# Interface substitutions in a minibinder against ribonuclease VapC

The target is ribonuclease VapC from Thermaceae: MEIPDLNVWFALLVPEHPFHSQALRYWEEAEDPALVRVTALGLLRLLTNPTAMDGKPLTVAEAWRVYRELRVASGVPLREEPPELEKVLEGFLSGVTPRLWTDAYLAAFALAGGYRLVSFDRDFLRFPGVPLKLLVP

The starting minibinder is: ARRWERIFRNQKAFARRFKAEIRRNGNGNGDDGSDRATDIFRGLLVFFARLMLRFIRRAKDDDERRILAESYRELVRLVRQALSA

All structures and changes in binding described here are computed predictions, not laboratory measurements.

## Salt bridges and the hydrophobic centre

The first trial makes binder substitutions R17→Q and R50→E. R17 pairs with target E69 while lying near target R65, and R50 forms a salt bridge with target E28. Predicted affinity falls sharply, and the variant cannot be placed reliably. Removing both bridges, and setting an acid opposite E28, probably contributes, but the substitutions cannot be judged separately.

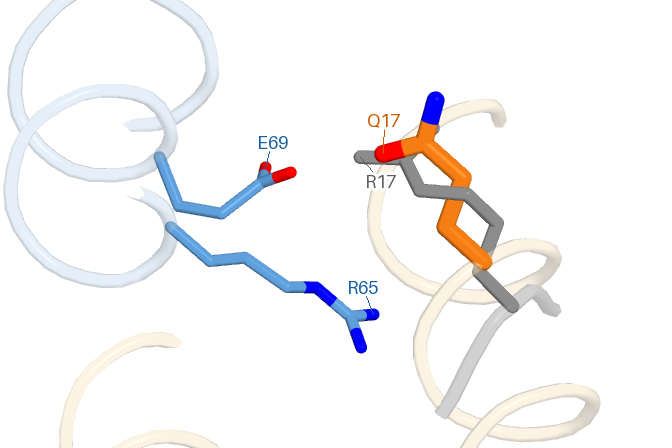
R17→Q beside target R65 and E69, with the old side chain gray, the new one orange and target residues blue. Here and below, any dashes link polar atoms that lie close in one sampled model; the text goes by what most predictions agree on, which may be fewer bonds.

Q11→F replaces a first-helix glutamine that rests against target A73 and hydrogen-bonds to its backbone. The variant is predicted to bind worse. Phenylalanine only grazes A73, suggesting that a rigid ring fits poorly here.

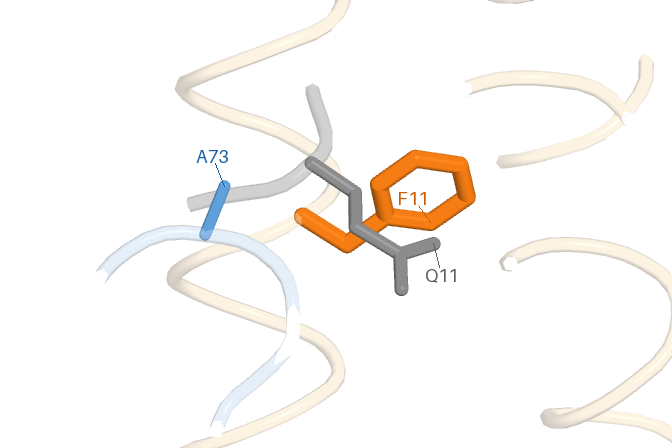
Q11→F beside target A73.

On the second helix, F41→D and L44→A alter residues that cover target R65 and V66, and target L13, respectively. The predicted effect is strongly negative. No dependable binding mode emerges, plausibly because the pair strips away hydrophobic surface while introducing a charge.

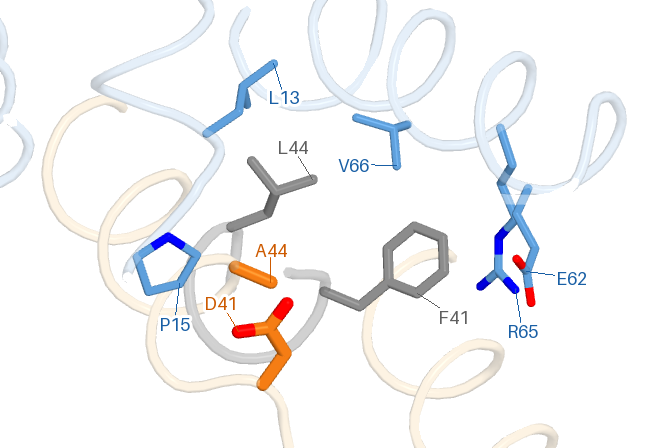
F41→D and L44→A, overlaid on the parent complex, with target L13, P15, E62, R65 and V66.

F47→I changes a ring lying against target L12, H20, L24 and W27. It is predicted to improve binding, and the variant becomes the parent sequence for subsequent comparison. Isoleucine gives up H20 but keeps the other contacts, including a backbone hydrogen bond to W27, so a smaller aliphatic group may sit more comfortably in this patch.

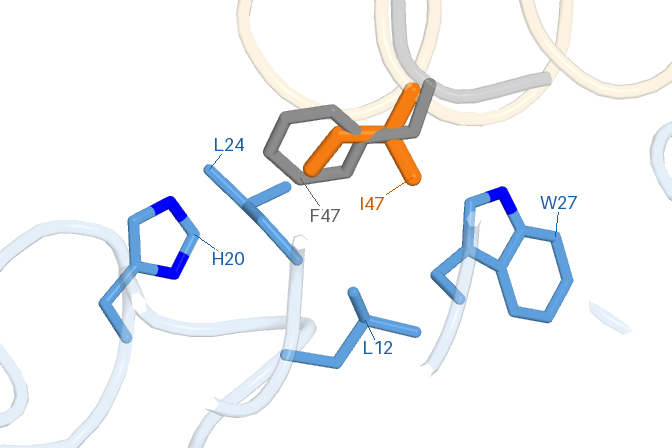
F47→I among target L12, H20, L24 and W27.

The next trial combines A37→L, at a contact with target E62, and G43→S, where glycine has no steady partner. Predicted affinity rises, and both are carried forward. Leucine stays against E62, while serine meets target P15 and hydrogen-bonds to the backbone of target L12. Either could explain the gain, as could a steadier helix without glycine.

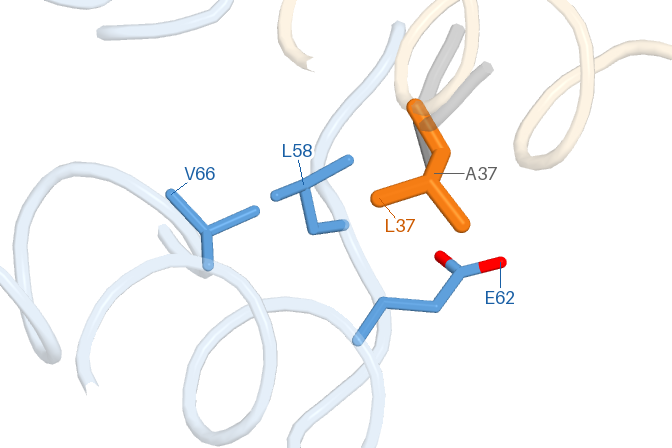
A37→L near target L58, E62 and V66.

## Around the start of the second helix

D35→E alters a residue with no lasting target contact, and V46→D one that leans on target L24. Predicted binding is essentially unchanged, so the parent sequence stays. Binder E35 remains free and D46 only brushes L24; new hydrogen bonds from binder S43 and R54 to the target backbone may compensate.

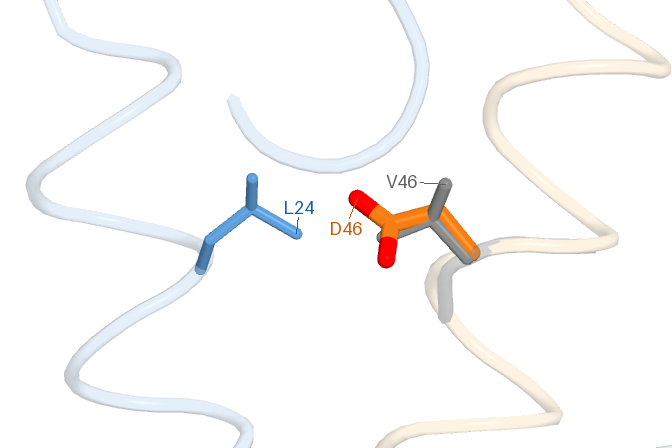
V46→D beside target L24.

G26→K, outside the interface, accompanies R36→S. The arginine bridges to target E16, lies against target M53 and L58, and bonds to the M53 backbone. The predicted effect is neutral, and neither is kept. Lysine finds no partner and serine bonds only to the backbone of target K56, suggesting that the arginine's contacts are dispensable.

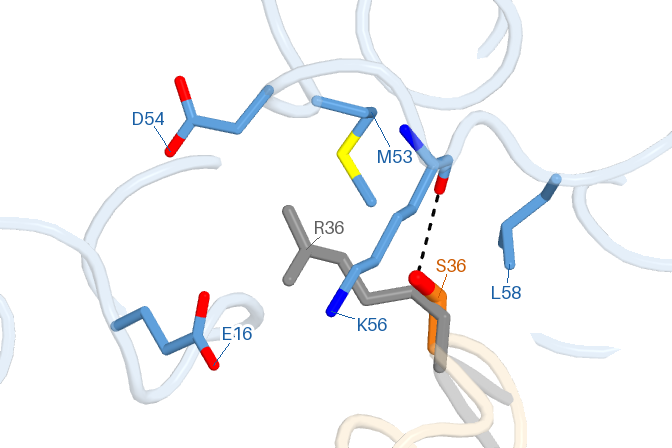
R36→S with target E16, M53, D54, K56 and L58.

R36→S then returns with Q11→S, which shortens the residue bonded to target A73. This pair is predicted to impair binding. Binder S36 behaves as before, while S11 scarcely reaches A73. Since R36→S is tolerated in the preceding trial, lost packing at position 11 is the likelier cause.

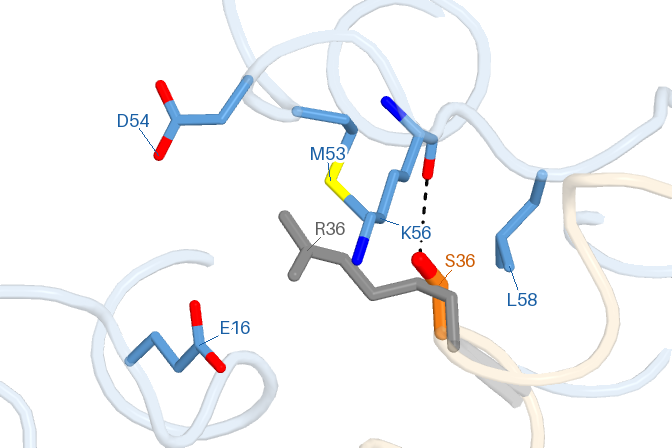
R36→S in this variant, near target E16, M53, D54, K56 and L58.

S43→V replaces the serine that touches target P15 and bonds to the target L12 backbone. Predicted affinity falls. Valine contacts target L13, P15 and H20 but lacks the hydrogen bond, and binder R50, L51 and R58 lose contacts. Its branched bulk may displace the helix.

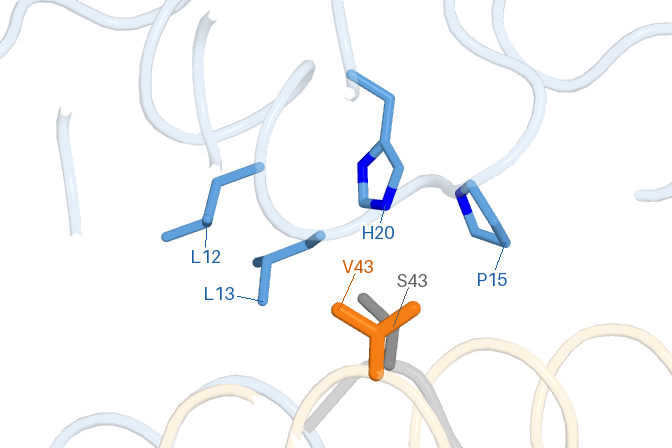
S43→V among target L12, L13, P15 and H20.

## The target's acidic edge and the surface around A73

R50→L removes the arginine that lies along target L24 and pairs with target E28. The variant is predicted to bind far worse, with no credible placement on the target. This isolated substitution suggests that a positive charge opposite E28 is important.

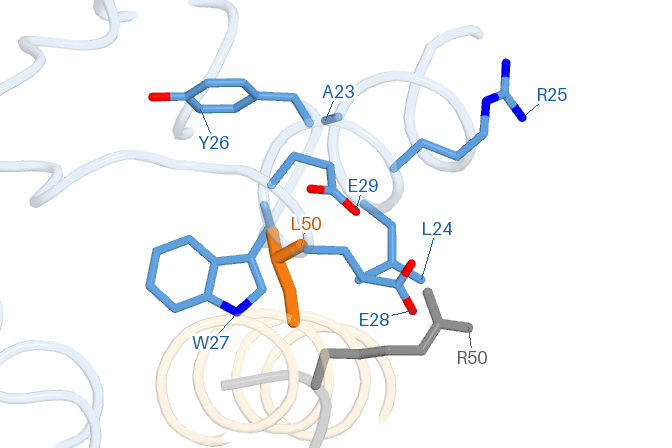
R50→L, overlaid on the parent complex, with target residues A23 through E29.

R50→S changes the same salt-bridging residue, together with I7→L at a contact with target S74 and G75. The predicted effect is negative. Leucine retains only S74, serine hardly meets target W27 and E28, and binder R58 loses its hydrogen bonds. The missing bridge is again a likely contributor.

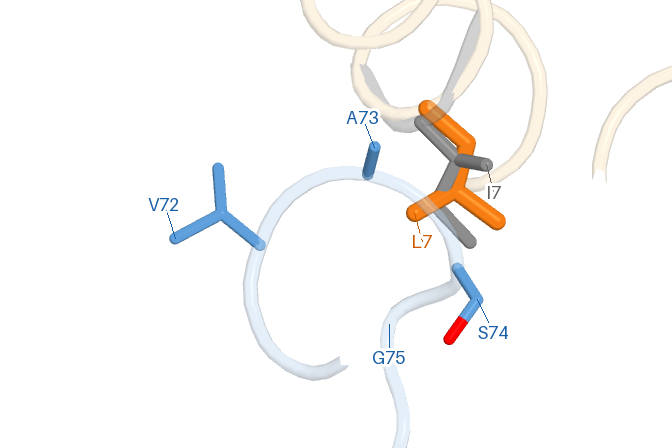
I7→L near target V72, A73, S74 and G75.

I7→T revisits the contact with target S74 and G75, alongside M52→G, at a position with no steady target partner. Predicted affinity drops steeply. Threonine only skims the target, and binder R57 and R58 lose hydrogen bonds to its backbone. Weaker packing at position 7, a helix loosened by glycine, or both may be responsible.

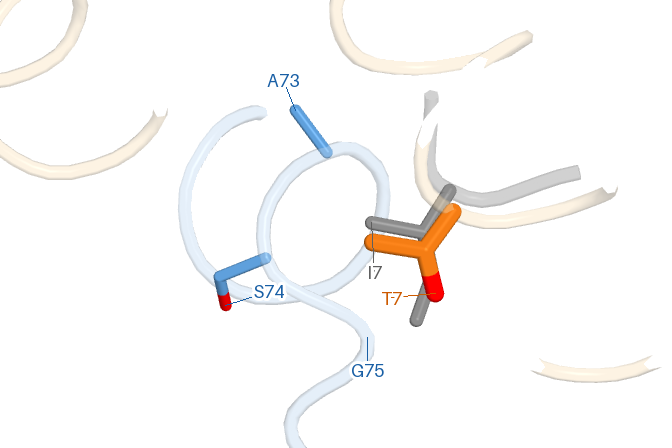
I7→T near target A73, S74 and G75.

R54→L and R58→L replace arginines that bond to the target backbone, the former at A30 and the latter at E29 and A30. The pair is predicted to impair binding. Binder L54 just reaches A30 and L58 disengages, consistent with leucine's inability to donate side-chain hydrogen bonds.

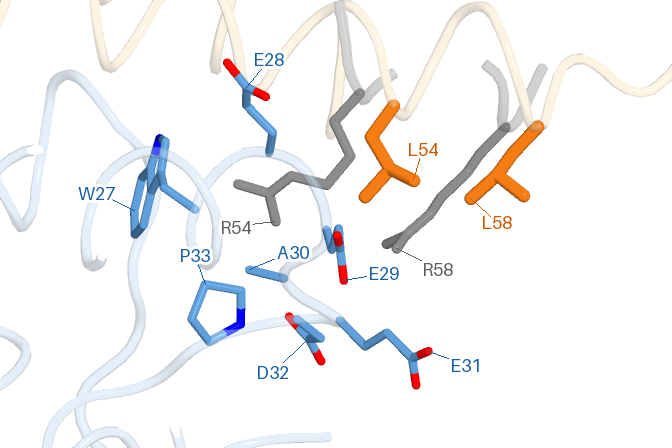
R54→L and R58→L along target residues W27 through P33.

K12→F changes a first-helix lysine that makes no regular contact with the target. The variant is predicted to bind worse. Phenylalanine makes none either, and the contacts do not explain the result.

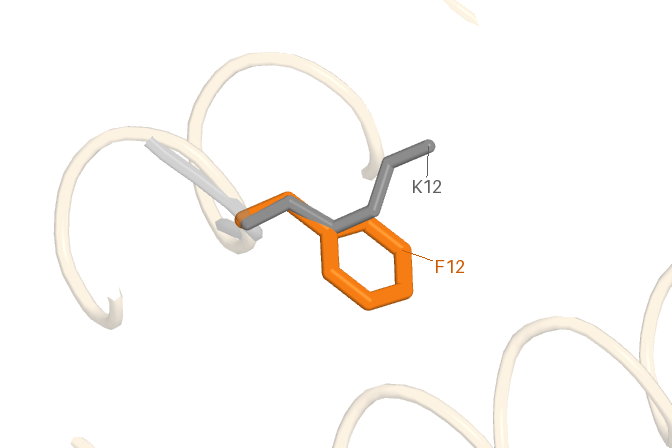
K12→F, with no target residue close enough to draw.

Q11→W puts tryptophan in place of the glutamine against target A73. The predicted effect is strongly negative. Tryptophan preserves the A73 hydrogen bond and adds target S74, yet binder L51, R54 and R57 lose contacts. Accommodating the large ring may shift the neighbouring helix.

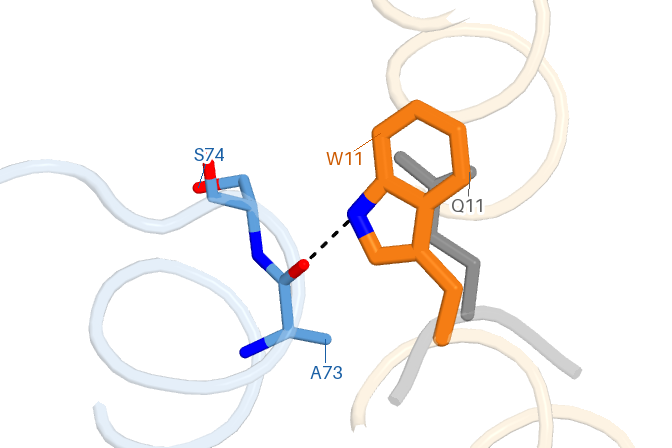
Q11→W beside target A73 and S74.

I7→Y and F48→Y alter residues that cover target S74 and G75, and target L70, A73 and S74, respectively. Predicted affinity falls greatly. Binder Y7 keeps only G75, while Y48 leaves L70 and bonds to the backbone of target E69. Extra bulk and polarity may suit this surface poorly, although neither substitution is isolated.

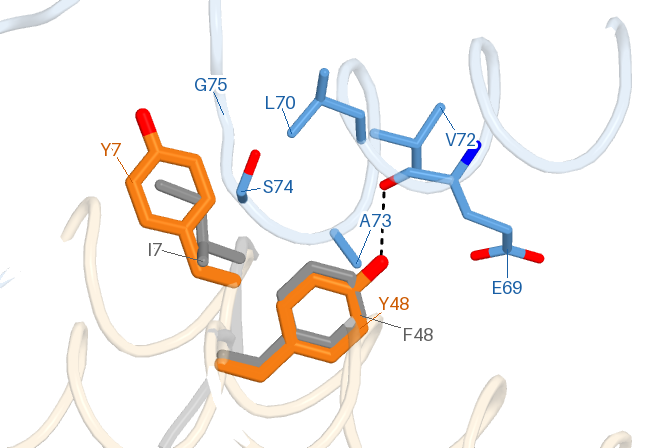
F48→Y and I7→Y with target E69, L70 and V72 through G75.

R57→N shortens an arginine that bridges to target E29 and bonds to the backbone of target E28. Predicted binding stays about level, and the parent sequence is retained. Asparagine holds neither contact, so these peripheral interactions appear to add little.

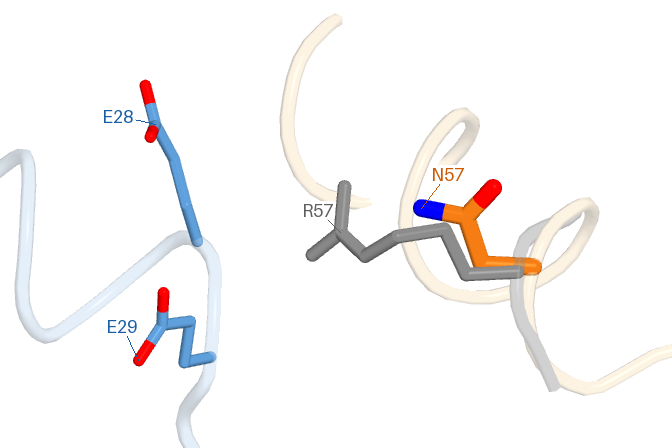
R57→N beside target E28 and E29.

## The second helix opposite target E16 and W27

D39→A removes an acid close to target E16, while L51→G removes a side chain resting on target W27 and S74. The variant is predicted to bind better, and both substitutions are kept. Alanine has no steady contact and glycine only grazes W27. Elsewhere, binder F14 gains target A73 and binder F41 gains target E69, although binder Q11 loses its hydrogen bond. Relief of charge repulsion is a plausible explanation, but a better fit around glycine cannot be excluded.

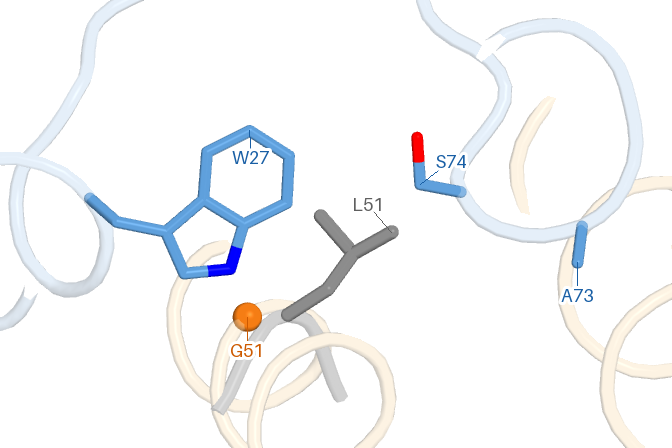
L51→G near target W27, A73 and S74.

## The whole interface

The best design carries A37→L, D39→A, G43→S, F47→I and L51→G, and is predicted to bind far better than the starting minibinder.

Its sequence is: ARRWERIFRNQKAFARRFKAEIRRNGNGNGDDGSDRLTAIFRSLLVIFARGMLRFIRRAKDDDERRILAESYRELVRLVRQALSA

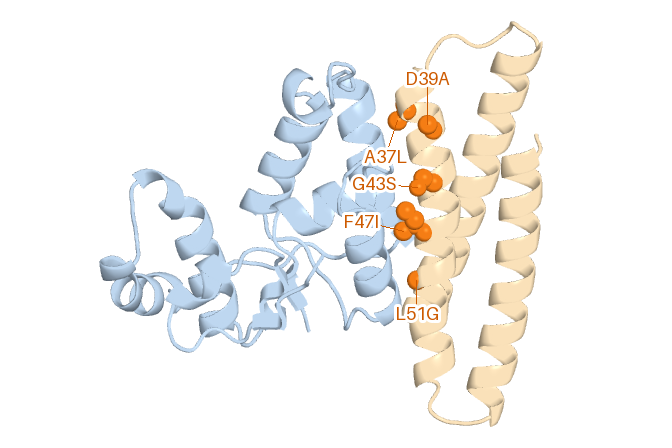
The final complex, with the target pale blue, the binder pale orange and side chains that differ from the start as orange spheres.

The predictions favor a hydrophobic face on the binder's second helix, with isoleucine preferred to phenylalanine at position 47, against target L12, L24 and W27. Binder F41, L44 and F48 extend this face across target V66, L13 and L70 and appear worth preserving, although each is changed only in combination. On the first helix, the favored residues are isoleucine at 7, against target S74 and G75, and glutamine at 11, where both serine and aromatic rings fare worse against target A73.

Around this centre, the predictions most clearly favor arginine at binder position 50, opposite target E28. They also support a small polar residue at 43, hydrogen-bond donors at one or both of 54 and 58, and possibly an uncharged residue at 39. The salt bridges of binder R36 and R57 seem optional. The changes to avoid are losing the charge at 50, stripping the hydrophobic centre, and adding bulk at 11 or 43, where extra local contacts come with losses elsewhere.